# Minibinder variants against Methanosarcina barkeri HisH

The target was the imidazole glycerol phosphate synthase subunit HisH from Methanosarcina barkeri.

Target sequence: MKRIVILDYGLGNLRSVQKGLEHVGSSPAISGDPEEILAADGLILPGVGAFVDAMKCLDPIKGTIEEYARSGKPMLGICLGQQVLMSSSEEGKLTDGLDLISGKVLRFPKSELKVPHIGWNNIKIKQDHPLFEGIPDNSFVYFVHSFYVDTASENTLASCNYGLDFSASVVNSKGNVMGTQFHPEKSGAIGLKILKNFVDMC

Starting binder sequence: DERRRRFIRLVAERVVQVQLRQVRRNPQKRGSLVTSPGDEEDFIEDLEVFFAYVPAAELREVLAWAEGILAQ

The two are predicted to dock like this:
Amino acid sequence: MKRIVILDYGLGNLRSVQKGLEHVGSSPAISGDPEEILAADGLILPGVGAFVDAMKCLDPIKGTIEEYARSGKPMLGICLGQQVLMSSSEEGKLTDGLDLISGKVLRFPKSELKVPHIGWNNIKIKQDHPLFEGIPDNSFVYFVHSFYVDTASENTLASCNYGLDFSASVVNSKGNVMGTQFHPEKSGAIGLKILKNFVDMC
Amino acid sequence: DERRRRFIRLVAERVVQVQLRQVRRNPQKRGSLVTSPGDEEDFIEDLEVFFAYVPAAELREVLAWAEGILAQ
Repeated sequence: MKRIVILDYGLGNLRSVQKGLEHVGSSPAISGDPEEILAADGLILPGVGAFVDAMKCLDPIKGTIEEYARSGKPMLGICLGQQVLMSSSEEGKLTDGLDLISGKVLRFPKSELKVPHIGWNNIKIKQDHPLFEGIPDNSFVYFVHSFYVDTASENTLASCNYGLDFSASVVNSKGNVMGTQFHPEKSGAIGLKILKNFVDMC
Repeated sequence: DERRRRFIRLVAERVVQVQLRQVRRNPQKRGSLVTSPGDEEDFIEDLEVFFAYVPAAELREVLAWAEGILAQ
């Protein structure tokens, strides 16, 4: 039986992610223990909150997360969890991320569009990858964020437009470290299929 | 402090009402929102956590946007 760990580093409500995984047939553990993290067959980095607070919480286990990523096992960052995979963020103050995927986290510029970006929006699938198996191009997913990921096209699994194009989903060169800016656990049948695809990779 | 928490809760509740309307109007979003009161409360609480990091001016814009949609 495959073990999926939802990383508990003190930020966010993990209940929706746990329920989403249970709905697709997984029985995830919620843990912050390095041994349980490294033994996992799949790792999910959830989170809602400020980038700098997330990095403070992650600092004690940064080495563990890096070791997990090097193992080649699947890892998925959701919302704030996608952002912390990047090299840096300008949220609040310029803060280093985990730097597992090269890129930056930037605030949406002033425009007629409200910030934060809240609600359902289309994604454009940019690469063939197991995470998006069976997901139609232009599917609707749920977003709630004021900052976005700016990264190279080779690191972008899916894009979304909200005044500009941003990386709605990211991947590292090995293909095992992934992220979504949207919340698959809140994105209906499409989001649940994405979570199922993640579980199937483990 | 307490006034801000109450305001954040109000904005979160309005946004969830918008989301429920959008789900009802678009079958592709089915399963995204709650089928019980506990699930709806979870969505509100997640928004409250997020909104705690959003400046008051931006929250006022979000509230105006949500109320504008709900008035339609």

All structures and outcomes described here were computed, and none came from a binding measurement.

## Gly31Tyr+Asp46Thr+Glu58Tyr

In the starting binder, loop residue Gly31 grazed target Gly188, and Glu58 in helix 3 formed a salt bridge with target Arg107. Asp46 in helix 2 hydrogen-bonded to the target's Asn13 and Ser16 and paired with its Lys186.

The variant ranked far lower, leaving the start as the working design. Tyr31 reached target Trp120, but Tyr58 lost the salt bridge and Thr46 retained only target Lys186 as a partner. Removing two charge pairs probably outweighed the added packing.

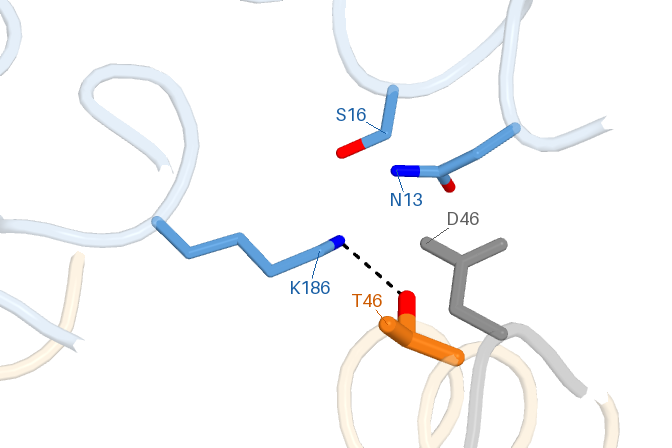
Asp46Thr is shown with the old side chain in gray, the new one in orange, and target Asn13, Ser16 and Lys186 in blue. Dashes in these pictures mark polar contacts in a single prediction; the text goes by what most predictions agree on, which may be fewer bonds.

## Leu47Phe+Val54Pro+Glu58Gly

Leu47 in helix 2 lightly touched target Tyr142 and Val144, loop residue Val54 brushed target Pro116, and Glu58 paired with target Arg107.

These edits brought a large predicted loss and were dropped. No reliable pose emerged, so contacts could not explain the result. Proline restricts the backbone and glycine destabilizes helices, so the binder's fold may have suffered.

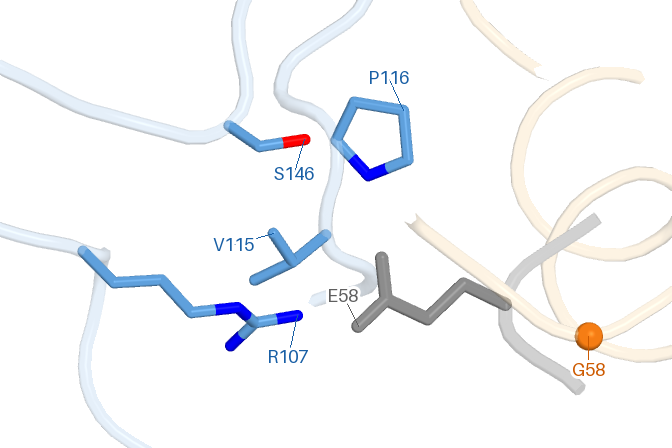
Glu58Gly is overlaid on the working design's pose near target Arg107, Val115 and Pro116.

## Asp42Asn+Tyr53Met+Val62Met

In helix 2, Asp42 formed salt bridges with target Arg15 and Lys19, while Tyr53 lay against target Gly49 and Ala50. Val62 in helix 3 rested on target Pro116 and Ile118.

The variant heavily underperformed in silico and was set aside, its placement uncertain. Neutralizing Asp42 beside two basic residues was a plausible cause, though inseparable from the methionine edits.

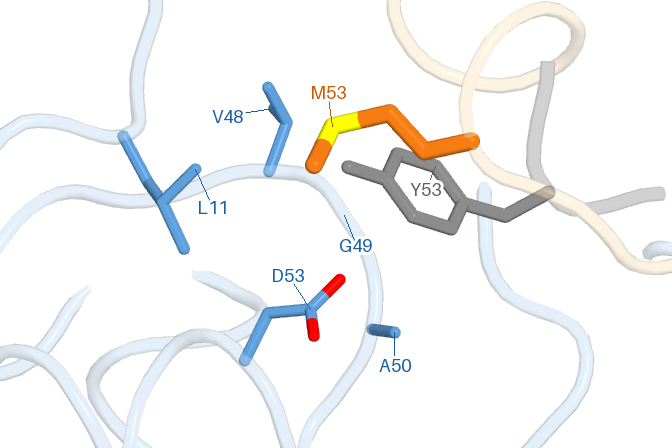
Tyr53Met appears beside target Val48, Gly49 and Ala50.

## Phe50Val+Val62Asp

Phe50 in helix 2 sat among target Val48, Pro116, Val144 and His145, and Val62 covered target Pro116 and Ile118.

This pair ranked lower and was not kept. Val50 reached only target Pro116 and Val144, while Asp62 traded its packing for a salt bridge with target Lys114. That bridge and several new contacts elsewhere apparently did not compensate for the lost hydrophobic coverage.

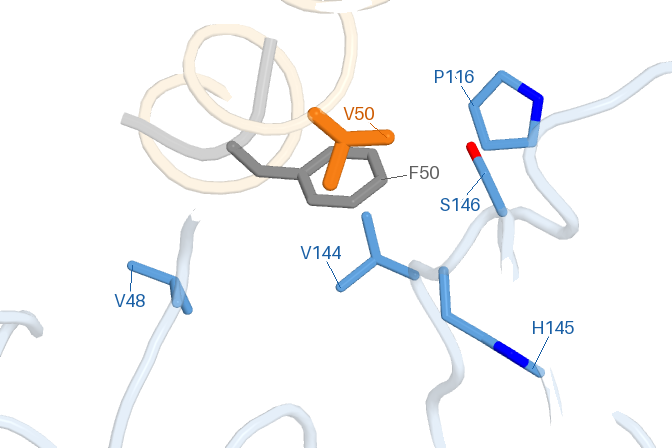
Phe50Val is shown among target Val48, Pro116, Val144 and His145.

## Lys29Arg+Leu47Gly

Binder loop residue Lys29 lay across target Trp120 and Phe140, while Leu47 made marginal contact with target Tyr142 and Val144.

A large predicted loss left the working design unchanged. With no dependable pose, the cause remained open. Arginine preserved the charge, whereas glycine removed a hydrophobic side chain and may have loosened helix 2.

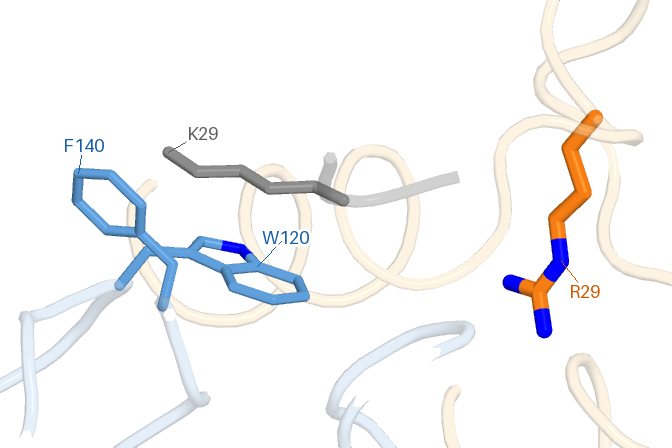
Lys29Arg is superimposed on the working design's pose beside target Trp120 and Phe140.

## Asp46Lys+Trp65Tyr

Asp46 engaged target Asn13, Ser16 and Lys186, and Trp65 in helix 3 leaned against target Lys114.

The variant ranked far lower, could not be placed reliably and was discarded. Reversing the charge at position 46 probably turned attraction to target Lys186 into repulsion, although the smaller ring at 65 may also have mattered.

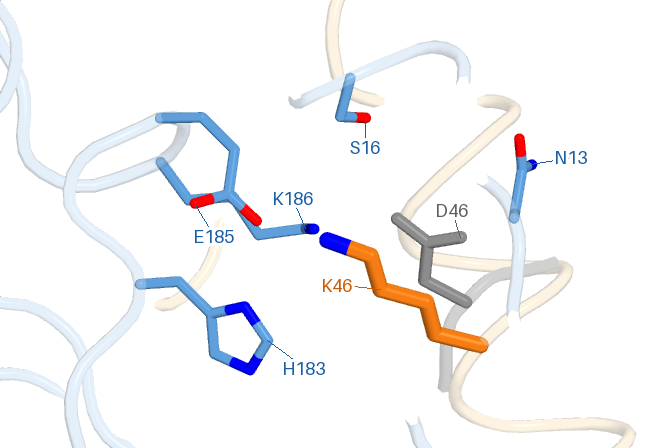
Asp46Lys is laid onto the working design's pose near target Asn13, Ser16, Glu185 and Lys186.

## Phe43Glu+Glu58Leu

Phe43 in helix 2 packed against target Lys186, and Glu58 supplied the countercharge to target Arg107.

The working design far outperformed this variant in silico and was retained. The variant's binding geometry was unresolved, but glutamate would offer less packing surface than a ring, and leucine could not form a salt bridge.

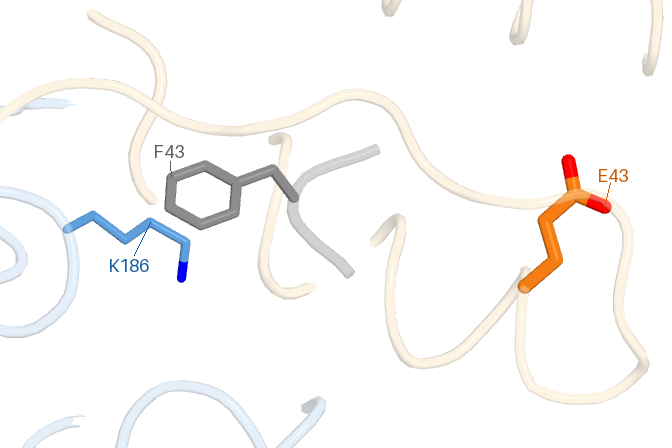
Phe43Glu is overlaid on the working design's pose next to target Lys186.

## Asp46Glu+Phe51Trp

Both edits enlarged helix 2 residues while preserving their character. Asp46 had contacted target Asn13, Ser16 and Lys186, and Phe51 had rested on target Ile118.

The result was a large predicted loss, and the pair was not adopted. No trustworthy pose was available to explain it. Either the longer acid or the bulkier ring might have fitted poorly in this background.

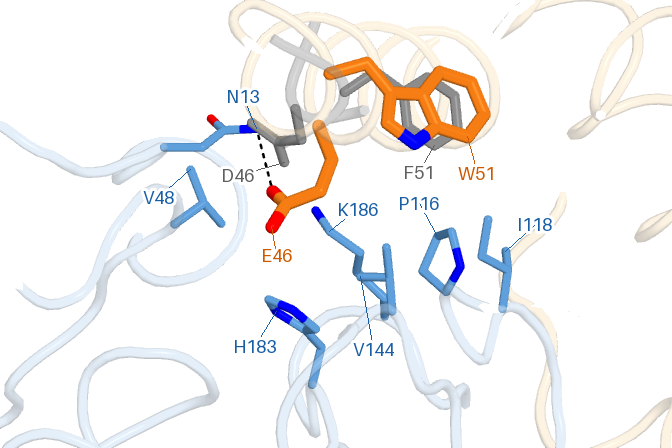
Asp46Glu+Phe51Trp is shown with target residues including Asn13, Ile118 and Lys186.

## Ser32Gln+Glu45Tyr+Trp65Asp

Loop residue Ser32 touched target Trp120, Glu45 in helix 2 skimmed target Asn13 and Arg15, and Trp65 lay against target Lys114.

This combination ranked far below the working design and was dropped without yielding a clear pose. Possible causes included losing an acid near target Arg15 and replacing a large aromatic residue with aspartate, which suits helices poorly.

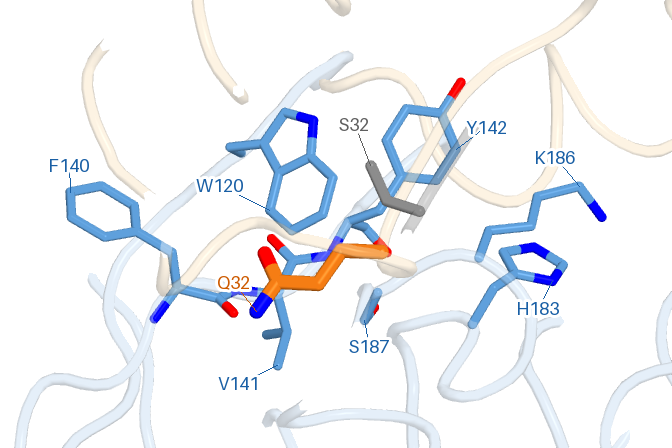
Ser32Gln is superimposed on the working design's pose near target Trp120, Phe140 and Tyr142.

## Lys29Phe+Asp46Glu+Tyr53Thr

Lys29 spanned target Trp120 and Phe140, Asp46 bonded with target Asn13, Ser16 and Lys186, and Tyr53 covered target Gly49 and Ala50.

The variant ranked far higher and became the working design. Phe29 and Thr53 kept their predecessors' partners. Glu46 preserved the bonds to target Ser16 and Lys186, despite approaching the like charge of target Glu185. Binder Leu33 and Val54 gained packing with target His23 and Pro116, respectively, while Phe50 lost target Val48.

A phenyl ring plausibly suited the aromatic patch better than lysine, though no edit was isolated. Glu46 was evidently acceptable here, which cast suspicion on Phe51Trp in the earlier pair.

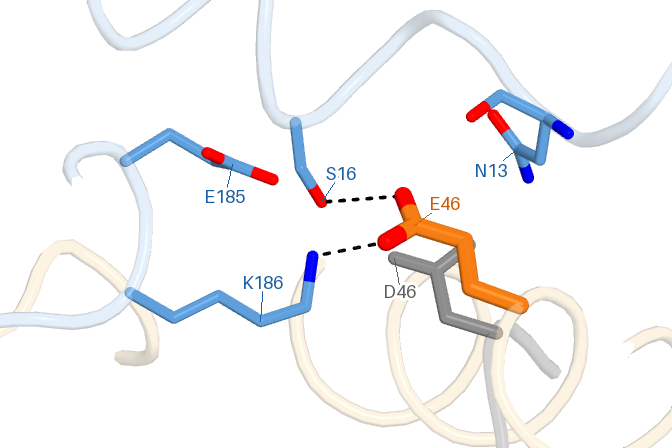
Asp46Glu appears with target Asn13, Ser16, Glu185 and Lys186.

## Arg30Ile+Glu58Trp

In the new working design, loop residue Arg30 shared a backbone hydrogen bond with target Ala189, and Glu58 still paired with target Arg107.

The predicted loss was large, so neither edit was carried forward. Although the pose was too uncertain to interpret, tryptophan necessarily removed the charge pair, and branched isoleucine may have altered the loop's shape.

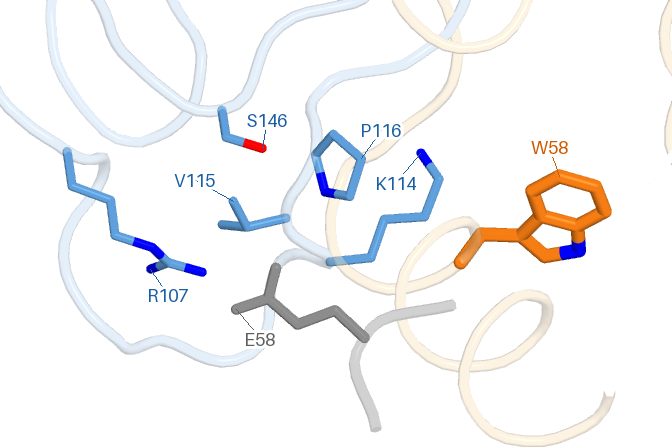
Glu58Trp is laid onto the working design's pose near target Arg107, Lys114 and Pro116.

## Val23Pro+Glu46Asn

Val23 in helix 1 just reached target Trp120, while Glu46 contacted target Asn13, Ser16 and Lys186.

This variant underperformed by a wide margin in silico and was rejected. It lacked a reliable pose. Proline may have disrupted helix 1, and neutral asparagine could not sustain the salt bridge with target Lys186.

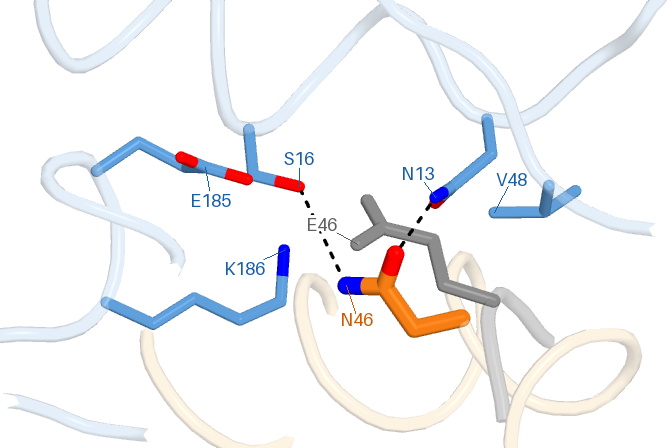
Glu46Asn is shown near target Asn13, Ser16, Glu185 and Lys186.

## Glu46Thr+Phe51Trp+Val62Leu

Glu46 bonded with target Ser16 and Lys186. Phe51 and Val62 both touched target Ile118, with Val62 also reaching target Pro116.

The variant ranked far lower, and the working design stood. In a shifted pose, Thr46 hydrogen-bonded to target Lys186, Trp51 stayed on target Ile118, and Leu62 moved to target Lys114. Binder Leu33 lost its packing with target His23 and Leu192. The larger side chains may have displaced the binder, compounding the loss of the acid.

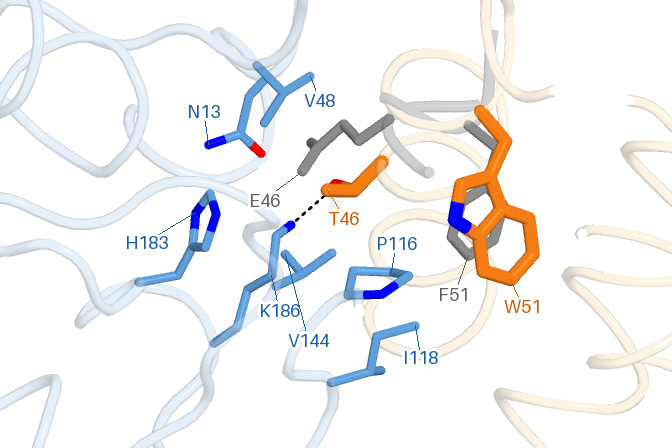
Glu46Thr+Phe51Trp appears with target residues including Pro116, Ile118 and Lys186.

## Phe29Met+Phe50Leu

Phe29 lay against target Trp120 and Phe140, and Phe50 against target Pro116, Val144 and His145.

Replacing both rings produced a large predicted loss, so the phenylalanines stayed. Met29 kept only target Trp120, Leu50 kept only target Val144, and binder Val62 lost target Pro116. The aliphatic replacements seemed unable to span the same surfaces, though their separate costs were unknown.

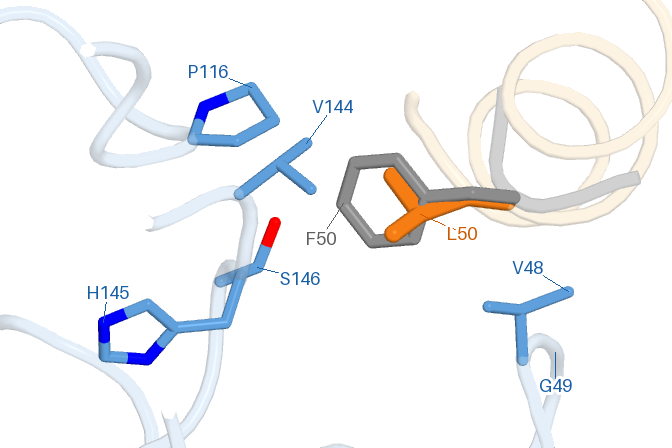
Phe50Leu is shown among target Val48, Pro116, Val144 and His145.

## Gln19Tyr+Ser36Thr

Gln19 in helix 1 touched target Tyr142, whereas loop residue Ser36 had no persistent target contact.

This variant outperformed the working design in silico and replaced it. Tyr19 packed against target Trp120, Tyr142 and Lys186 and hydrogen-bonded to that lysine's backbone. Thr36 stayed out of contact, and Glu46 lost its packing with target Asn13. Tyrosine's combination of ring and hydroxyl was the likelier source of the gain, but it was not tested alone.

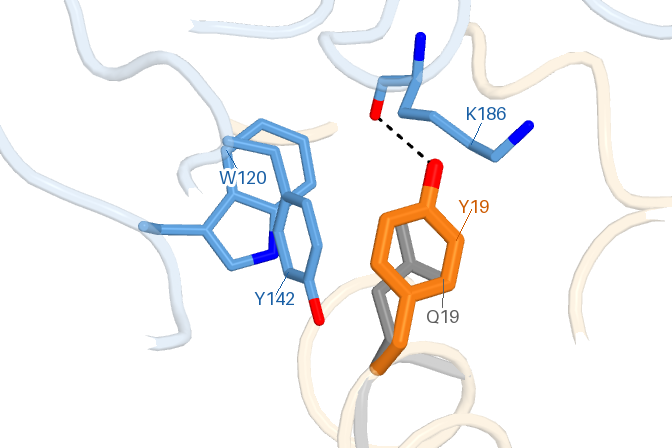
Gln19Tyr appears beside target Trp120, Tyr142 and Lys186.

## Arg3Glu+Val49Ala

Arg3 in helix 1 had no lasting partner on the target, while Val49 in helix 2 rested on target Val48.

The ranking was essentially unchanged, and the edits were not kept. Glu3 remained off the interface, and Ala49 only grazed target Val48 and Gly49, suggesting that the valine's packing contributed little.

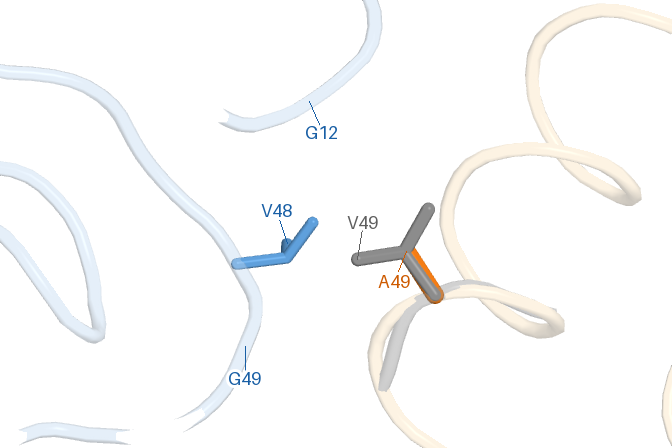
Val49Ala is shown beside target Gly12, Val48 and Gly49.

## Thr35Asp+Gly38Ala+Thr53Gln

Neither loop residue Thr35 nor Gly38 in helix 2 consistently touched the target. Thr53 lay against target Gly49 and Ala50.

The variant ranked about level with the working design, which was retained. Asp35 gained a salt bridge with target Lys19, Gln53 hydrogen-bonded to the backbone of target Gly49 and Ala50, and Ala38 found no partner. Binder Glu45 and Glu46 lost their respective hydrogen bonds to target Asn13 and Ser16, perhaps cancelling the additions.

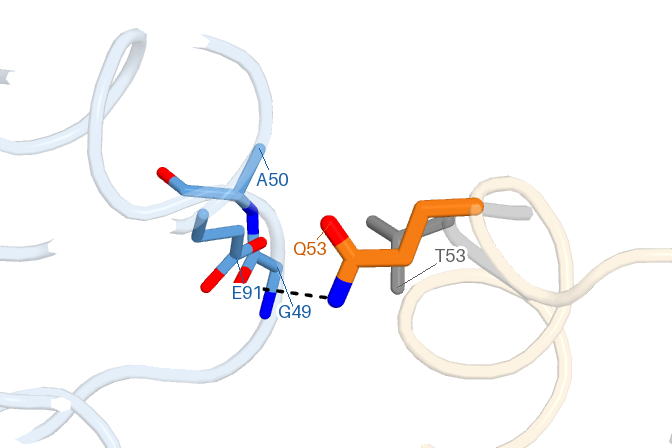
Thr53Gln appears with target Gly49, Ala50 and Glu91.

## Ile44Val+Val49Ala

Both edits shortened helix 2 side chains. Ile44 had no regular target contact, and Val49 touched target Val48.

Neither a clear gain nor a clear loss was predicted, so the working design remained. Val44 stayed off the interface, Ala49 still reached target Val48, and binder Val34 picked up contact with target Lys186. Both positions appeared to tolerate trimming.

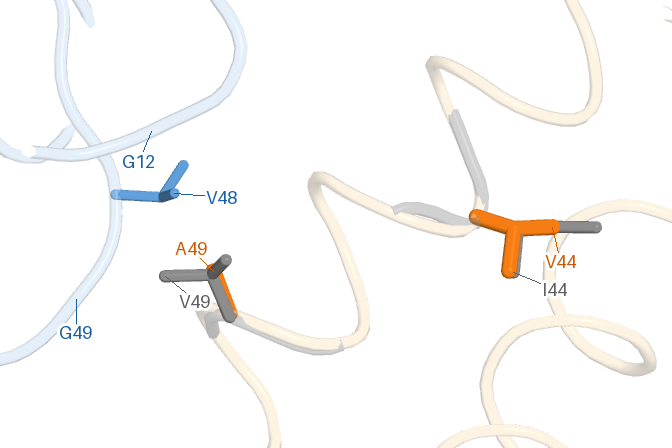
Ile44Val+Val49Ala is shown with target Gly12, Val48 and Gly49.

## Gln19Tyr+Lys29Phe+Ser36Thr+Asp46Glu+Tyr53Thr

The best design overall carried these five edits. It ranked far higher than the start, and its interface was predicted with confidence.

Final binder sequence: DERRRRFIRLVAERVVQVYLRQVRRNPQFRGSLVTTPGDEEDFIEELEVFFATVPAAELREVLAWAEGILAQ

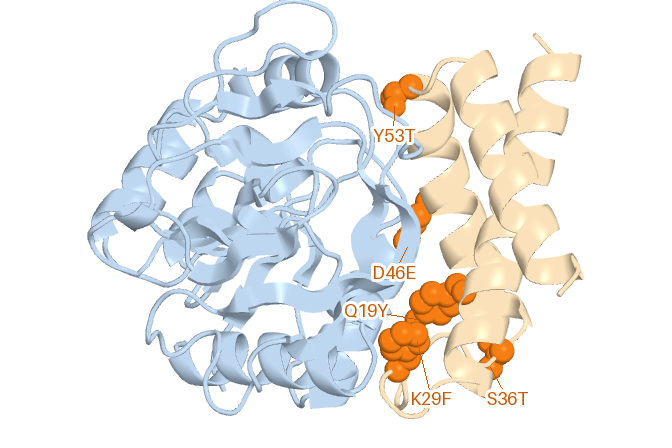
The final complex is shown with the target in pale blue, the binder in pale orange, and side chains differing from the start as orange spheres.

## What the predictions favored

Because every variant combined edits, preferences at single positions remained inferences. The predictions favored aromatic residues on the target's broad packing surfaces: binder Tyr19 against target Trp120 and Tyr142, Phe29 against target Trp120 and Phe140, and Phe50 against target Pro116, Val144 and His145. Around target Ile118, they favored keeping binder Phe51 and Val62 hydrophobic and no larger.

They also favored acids opposite the target's basic residues: binder Asp42 facing target Arg15 and Lys19, Glu46 facing target Lys186, and Glu58 facing target Arg107. Binder positions 3, 35, 36, 38, 44 and 49 tolerated the edits tried, and position 53 accepted threonine or glutamine.

Additional polar contacts did not ensure a predicted gain. The changes to avoid were those that accompanied predicted losses: neutralizing or reversing the interface acids, removing the rings at binder positions 29, 43, 50 or 65, enlarging 51 or 62, and introducing glycine or proline into the helices.